Student: One glutamate on this target sits at the end of a helix, with all three heavy-chain loops of an antibody Fv gathered around it. The target is a DUF768 domain-containing protein from the Rhizobium/Agrobacterium group.

Target: MREFFEKTFGPAELSVVDAVFKAWLAESGITKEMPEAELAARAVINLFREGHDTHESLTAAAAMHRGLADLKDPLPIPAR

Starting design: VH: QITLKESGPTLVKPTQTLTLTCTVSGFSLSEKAMHWIRQPPGKALEWLGVIKTNGRKDYNAAFMSRLTITKDNSKNQVVLTMNNMDPVDTATYYCARLDQLIFAFAYWGQGTLVTVSS VL: DIQMTQSPSSLSASVGDRVTITCKASQDIGLNLAWYQQKPGKAPKLLIYDASKRATGVPDRFSGSGYGTDFTFTISSLQPEDIATYFCQQTDFPPYTFGQGTKLEIK

Modelled complex:
């Protein structure tokens, strides 16, 4: 994750992407080792690459992103 | 449902300016960047450039001297302008959008063939 | 620019055959490679992303592998509807360049 970020971004971009991704992990309860974390990291990176390139805009875009929301709340499973 | 549709002239004379419009639905241009990609007949696809959600642009250096991409978020439109057209610019022009989660072009317009000839 | 060299340029195979297409990048692109299918008169369709992951709704017979510079696309058992041209694309760094395509025909 970090090595991929460092390959793609300079120090300022790394700070924004890393901060938003870490906040998203903390809110979601997903750990770095889970497959969902890799998908989420790529989604956050892609949102940044698409033009959501400030901490505020990237946080807002991530919060409204359907694909990221689906990683937190997978398809409904019948309640027990 | 996400849709992309290119519109504009299908025949352009050499030296003229091409203007193509991509009209989108099912998402907002404030959410997703829009890319332009062309395919000369029988040849490889060529990435032309992108207009990002914040209005910034990135162009393929091979075309950047004559290429402009603009957008109007309220009209759901992205516009490609290419100056000084030449017969080698004859191609099918596509607008395309990335997948929801990954950096790969999951959504393409139907394409419009632009022929450049006298 | 990152050059994408694809081989073969054309290929003829029978229904049920295993088909393999290769793509070579002029520099290390990691996993940043996609494969597309294009039928005549149609826009490309995304099949494979991140070198090996199938896009939604893509049949299991389509697979990809590779890392760095050398990539392989495989159709495990060719079907009649698989007649198309297949392209690789690097997604690492702009301009996002494409292979020249492999035209697949059925005998």

How do they meet?

Tutor: All structures and binding outcomes here come from a model, and none is measured. Numbering is sequential along each chain, and binder residues carry VH or VL. That glutamate is target E50. The VH loops gather on target N46, R49 to D53 and H65 to G67, while VL reaches target R42 and R49. We compare each mutant with the baseline, the best design so far.

Student: What happens with VH K52->R and VL D50->F?

Tutor: VH K52 rests against target E50 and G51, and VL D50 forms a salt bridge with target R42. The pair is predicted to weaken binding. No reliable pose emerges, but phenylalanine cannot keep that salt bridge, which may contribute.

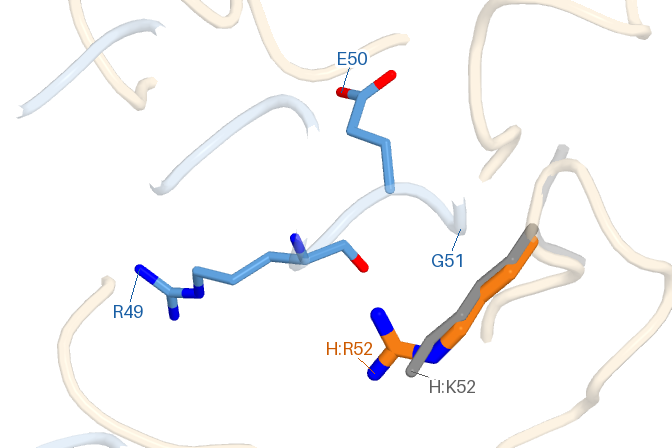
VH K52->R laid onto the earlier pose near target R49, E50 and G51, with the old side chain gray, the new one orange and target residues blue. Only one of the repeated predictions is pictured each time, with dashes for its possible hydrogen bonds; a bond that most other predictions lack is treated as absent in the text.

Student: And VH K52->R alone?

Tutor: Replacing just that lysine, beside target E50 and G51, is also expected to hurt. The pose is uncertain. Since the charge is conserved, arginine's bulkier tip may fit poorly in the loop as it stands.

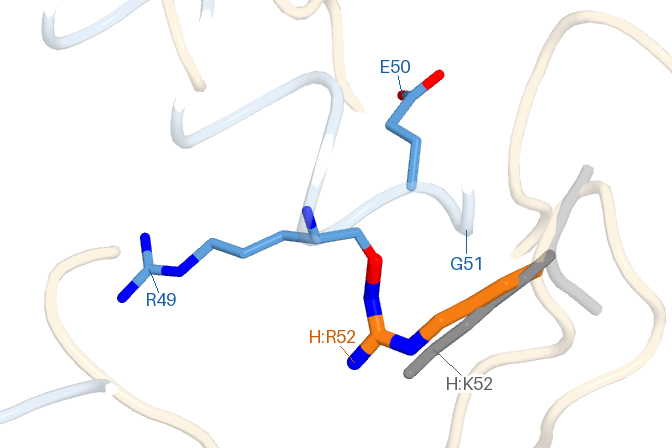
VH K52->R beside target R49, E50 and G51.

Student: What about VL G30->E with VL K53->S?

Tutor: The glycine only grazes target K7, and the lysine target E38. Predicted binding is about the same, so the baseline stays. Perhaps such faint contacts leave little to lose, though the new residues cannot be placed reliably.

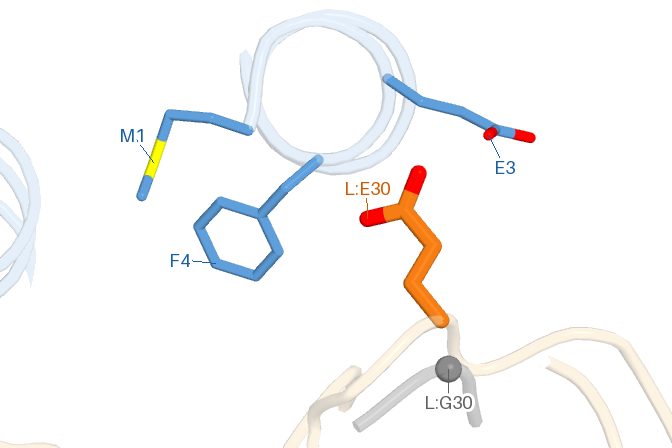
VL G30->E with target M1, E3 and F4.

Student: Suppose we combine VH Q100->L and VL K53->R.

Tutor: VH Q100 lies along target H65, R66 and G67, with a backbone hydrogen bond to H65, while VL K53 brushes target E38. This mutant is less likely to bind, by the model. Losing glutamine's polar amide could matter, but there is no dependable pose and the two mutations are not separated.

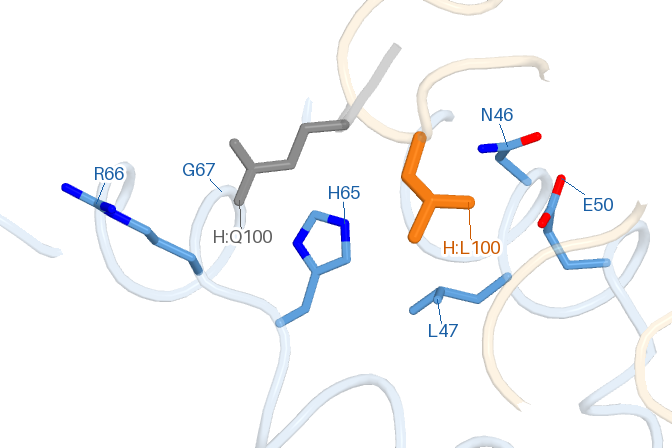
VH Q100->L among target N46, E50 and H65 to G67.

Student: How do VH S30->T and VH F103->W fare?

Tutor: The serine just reaches target H52, and the phenylalanine lies against target N46 and R49. Predicted binding is stronger, and both mutations enter the baseline. VH T30 remains peripheral, while VH W103 extends its packing to target E50. VH Q100 gains hydrogen bonds to target N46 and E50, although VH A33, T53 and L98 each give up a contact with that glutamate. The larger ring plausibly covers the helix better, but neither mutation is tested alone.

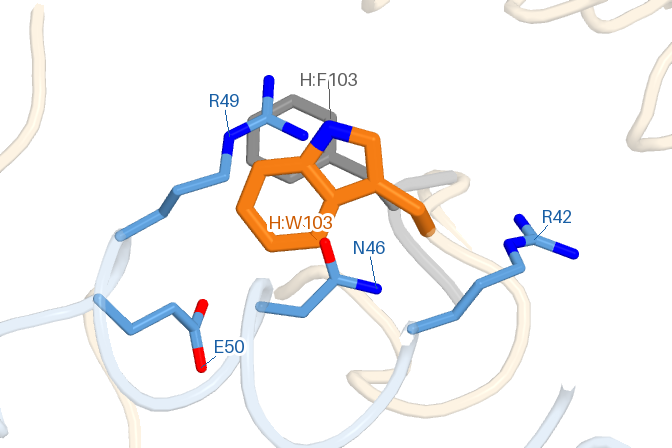
VH F103->W with target R42, N46, R49 and E50.

Student: What of VH K52->R, VH W103->T and VH Y107->F together?

Tutor: The lysine touches target E50 and G51, the tryptophan covers target N46, R49 and E50, and the tyrosine has no lasting contact. The combination is predicted to weaken binding greatly. With no trustworthy pose, I can only suspect that threonine leaves much of the ring's space empty.

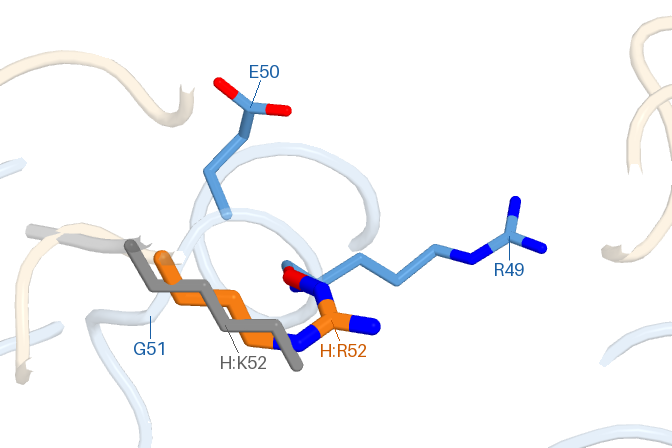
VH K52->R near target R49, E50 and G51.

Student: And the single mutation VH T53->V?

Tutor: The threonine touches target H52 and hydrogen-bonds to the backbone of target E50 through both its backbone and its hydroxyl. Predicted binding hardly changes, and the baseline stands. Valine keeps the backbone bond and sits against target G51 and H52, so packing may offset the lost hydroxyl.

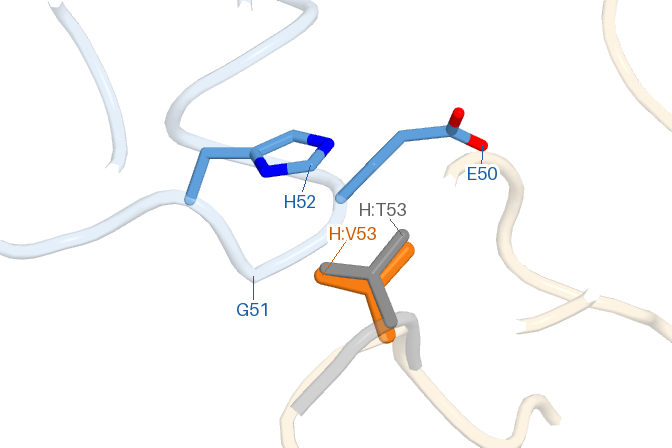
VH T53->V beside target E50, G51 and H52.

Student: What do VH A33->Q and VL I29->D do?

Tutor: The alanine sits against target E50, and the isoleucine skims target K7. Together they are expected to hurt badly. The model settles on no pose. Glutamine might crowd target E50, or aspartate might disturb its own loop by putting charge in a hydrophobic position.

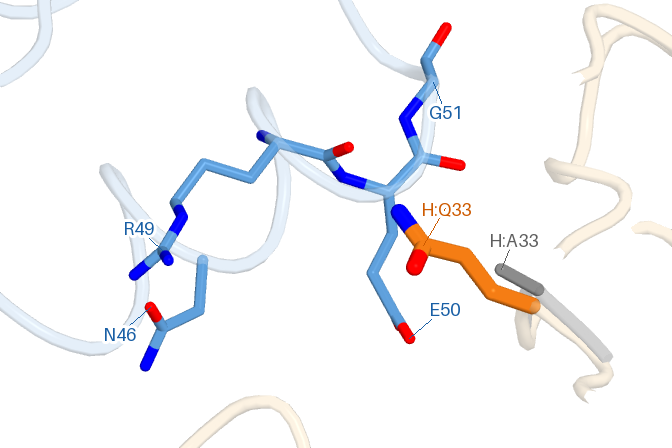
VH A33->Q laid onto the earlier pose, with target N46, R49, E50 and G51.

Student: What if VH K52->R comes with VH T53->V?

Tutor: The lysine contacts target E50 and G51, and the threonine target E50 and H52. The mutant is about as likely to bind as the baseline, by the model, and is not kept. VH R52 hydrogen-bonds to the backbone of target R49, VH V53 lies across target E50 to H52, and VH A33 regains its backbone bond to target E50. Arginine's effect therefore seems to depend on its surroundings.

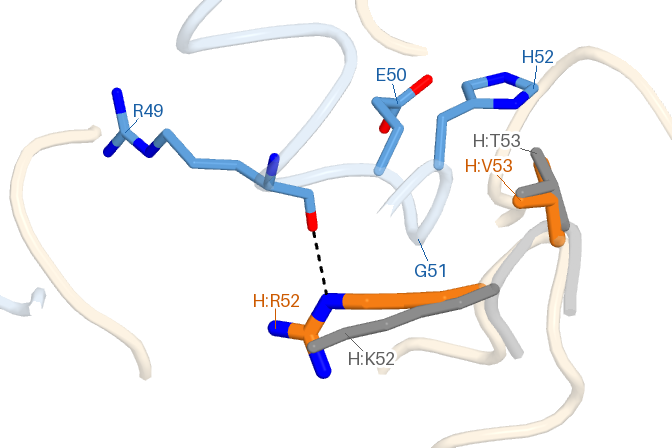
VH T53->V and VH K52->R with target R49 to H52.

Student: And VH K32->H together with VH K52->R and VH T53->V?

Tutor: VH K32 only brushes target E50 and H65, and the other two start with the contacts just described. This trio is predicted to strengthen binding and becomes the baseline. The arginine and valine repeat their contacts from the previous mutant, which points to histidine as the difference. Yet VH H32 scarcely touches target E50, so the contacts do not explain the gain.

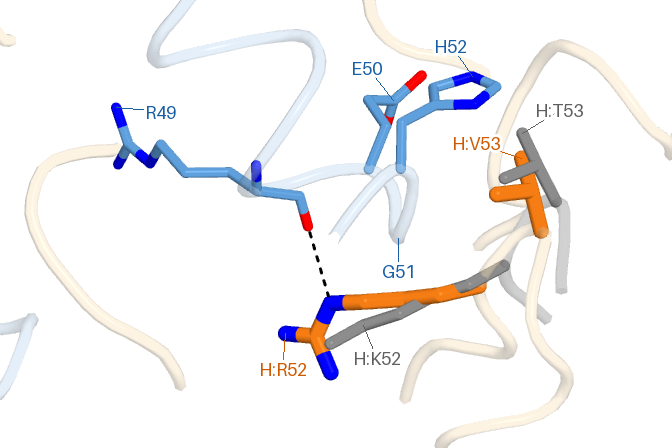
VH T53->V and VH K52->R alongside target R49, E50, G51 and H52.

Student: How about VH Q100->Y with VL F93->R?

Tutor: The glutamine now hydrogen-bonds to target E50 and, through its backbone, to target N46. The phenylalanine rests on target T8. Predicted binding is weaker. Tyrosine leans on target H65 without either bond, and arginine finds no stable partner. Either loss could be responsible, despite a new bond from VH H32 to target E50.

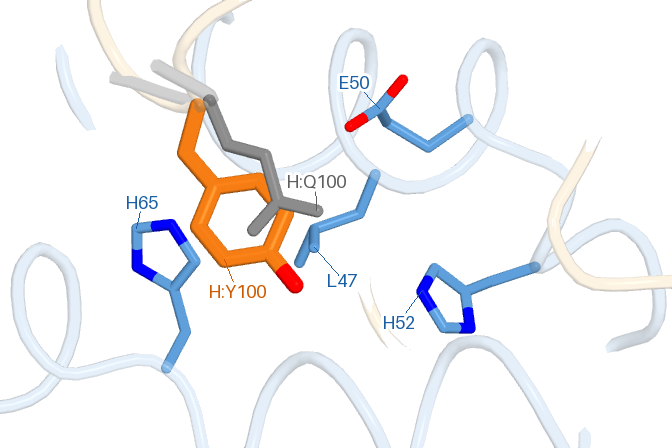
VH Q100->Y among target L47, E50, H52 and H65.

Student: What does VL T91->Y do?

Tutor: The threonine's backbone hydrogen-bonds to target R49. The mutation is expected to hurt. Tyrosine merely grazes target R42 and R49, and VH Q100 loses its hold on target E50, suggesting that the bulky ring shifts the interface beyond its own position.

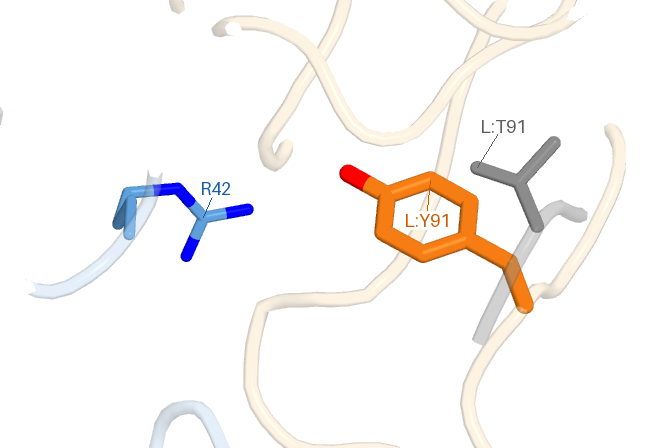
VL T91->Y near target R42.

Student: And VH Q100->K with VL Y96->V?

Tutor: The glutamine bonds to target N46 and E50, while the tyrosine lightly touches target R49 in this baseline. The mutant is far less likely to bind, by the model, and has no reliable pose. Lysine may be unable to stand in for an amide that both donates and accepts hydrogen bonds, though the lost ring could also matter.

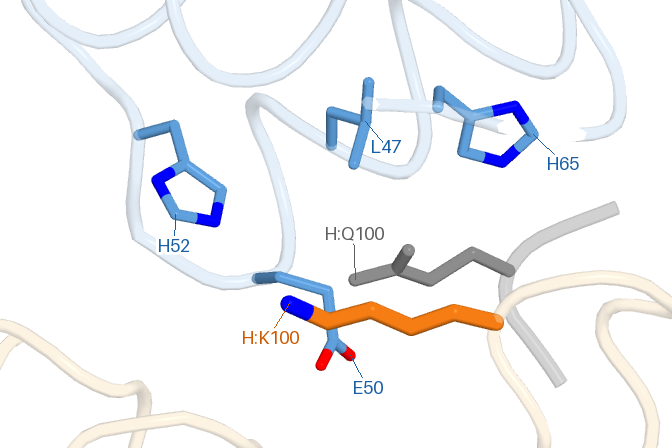
VH Q100->K with target L47, E50, H52 and H65.

Student: What about VH A104->S?

Tutor: The alanine makes no persistent contact with the target. The mutation is expected to help and joins the baseline. Serine makes none either, but VH Q100 gains a hydrogen bond to target H65. The effect may be indirect, through the shape of the loop they share.

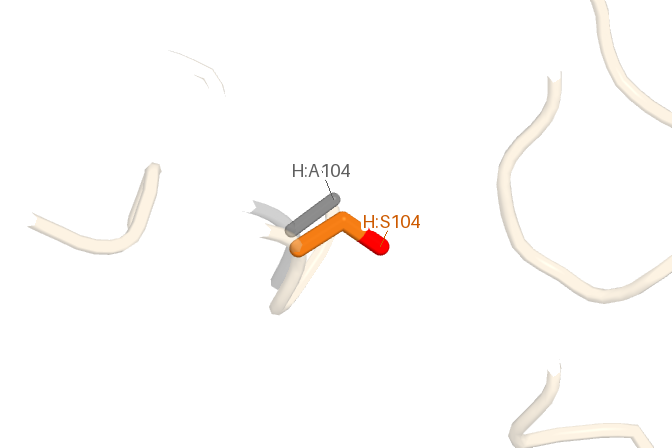
VH A104->S, with no target residue near enough to draw.

Student: How does VH Q100->Y fare by itself?

Tutor: Here the glutamine bonds to target N46, E50 and H65 and lies against target L47. Predicted binding is much weaker. Tyrosine makes a backbone bond to target H65 and touches target G67, but loses target N46 and E50, although VH H32 again bonds to that glutamate. This isolated change suggests that glutamine's bridge between target E50 and H65 matters.

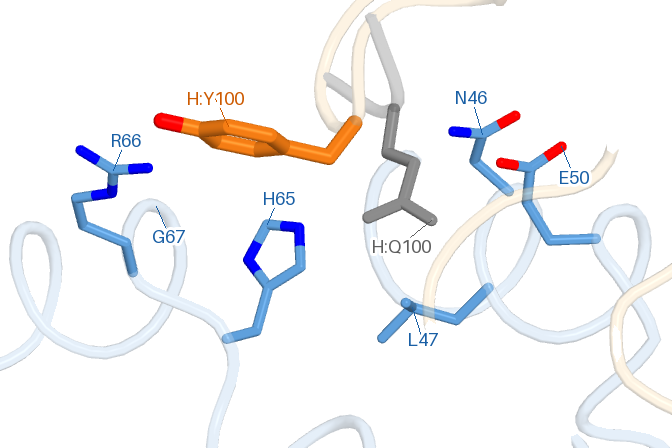
VH Q100->Y among target N46, L47, E50 and H65 to G67.

Student: And VH M34->V with VH R56->K?

Tutor: Neither residue holds a steady target contact in this baseline. Predicted binding is essentially unchanged, so neither mutation is kept. Lysine forms a salt bridge with target D53, while VH A33 stops packing against target E50. Arginine makes the same bridge in the starting design, so lysine may offer little new.

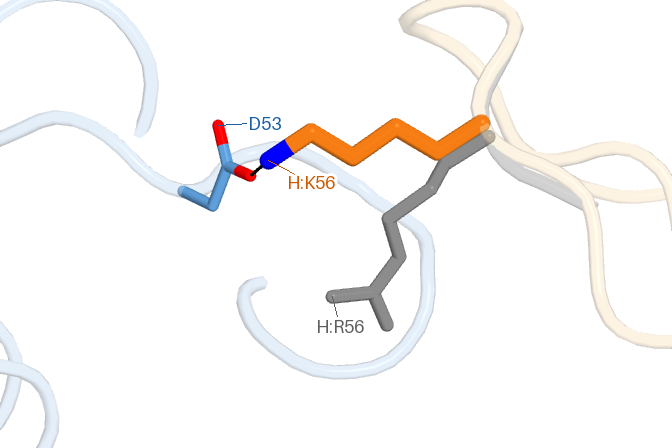
VH R56->K beside target D53.

Student: What happens with VH V53->N?

Tutor: The valine lies across target E50, G51 and H52 and pairs backbone to backbone with that glutamate. The mutation is predicted to weaken binding sharply. No clear pose results. Threonine and valine both branch at the beta carbon, so that shape may support the backbone pairing in a way asparagine does not.

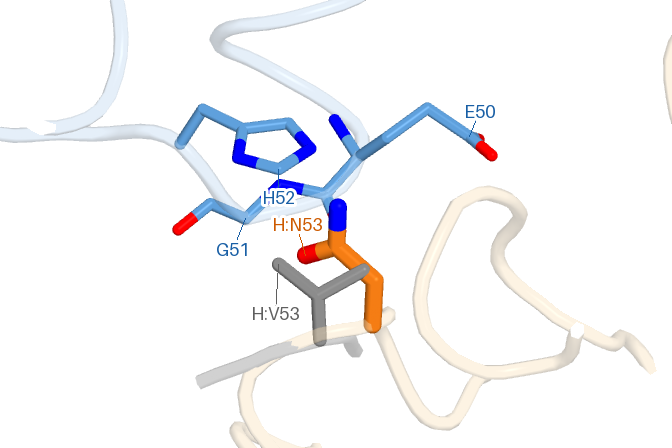
VH V53->N with target E50, G51 and H52.

Student: What about VL G30->R and VL P94->L?

Tutor: Neither old residue contacts the target consistently. The mutant is more likely to bind, by the model, and both mutations are kept. VL R30 hydrogen-bonds to the backbones of target E3 and F5 and lies against target E3 and K7, while VL L31 gains contact with target F4. VL L94 finds no steady partner, so arginine's long reach is the likelier explanation, though it is not tested alone.

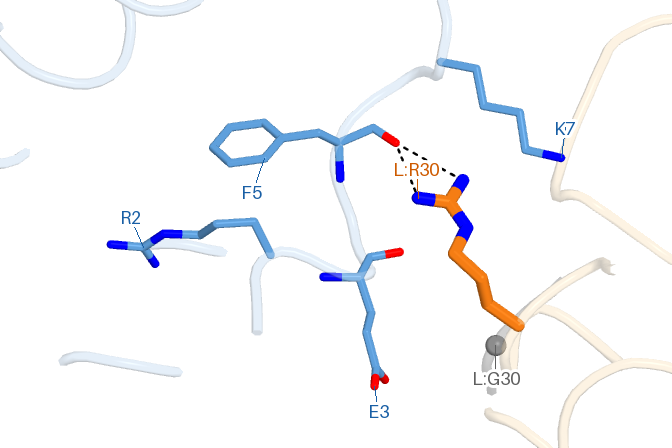
VL G30->R with target R2, E3, F5 and K7.

Student: Which design is best overall?

Tutor: That one, whose predicted binding is far stronger than at the start, with a confidently modelled interface. It carries VH S30->T, K32->H, K52->R, T53->V, F103->W and A104->S, plus VL G30->R and P94->L.

Final design: VH: QITLKESGPTLVKPTQTLTLTCTVSGFSLTEHAMHWIRQPPGKALEWLGVIRVNGRKDYNAAFMSRLTITKDNSKNQVVLTMNNMDPVDTATYYCARLDQLIWSFAYWGQGTLVTVSS VL: DIQMTQSPSSLSASVGDRVTITCKASQDIRLNLAWYQQKPGKAPKLLIYDASKRATGVPDRFSGSGYGTDFTFTISSLQPEDIATYFCQQTDFLPYTFGQGTKLEIK

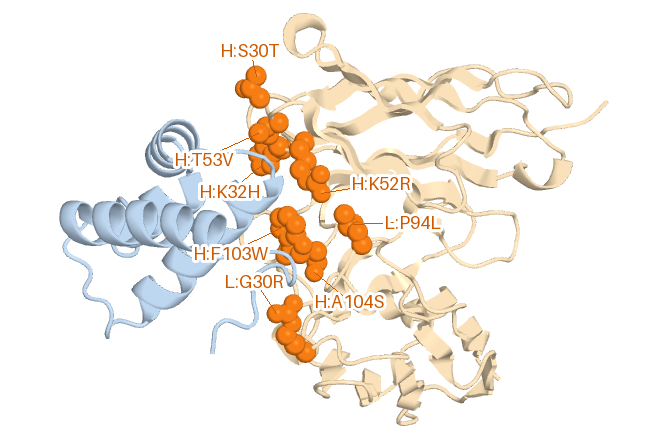
The final complex, with the target pale blue, the binder pale orange and side chains that differ from the start as orange spheres.

Student: So what does this target want from a binder?

Tutor: The predictions favor surrounding target E50 and bonding to the backbone around it. That means glutamine at VH 100 to bridge target E50 and H65, a large aromatic at VH 103 over target N46 and R49, and valine or threonine at VH 53. Arginine at VH 52 is favored in company with VH V53 and VH H32, and serine at VH 104 seems to help indirectly.

Around that core, the modelled interface pairs VL D50 with target R42, VH R56 with target D53 and VL D92 with target K7, while VL R30 holds the target's N-terminal backbone.

The predictions disfavor tyrosine at VH 100 or VL 91, asparagine at VH 53, and VH K52->R alone in the starting design. Less certainly, since these come with other mutations, they argue against leucine or lysine at VH 100, enlarging VH A33, shrinking VH W103 or removing the charge of VL D50.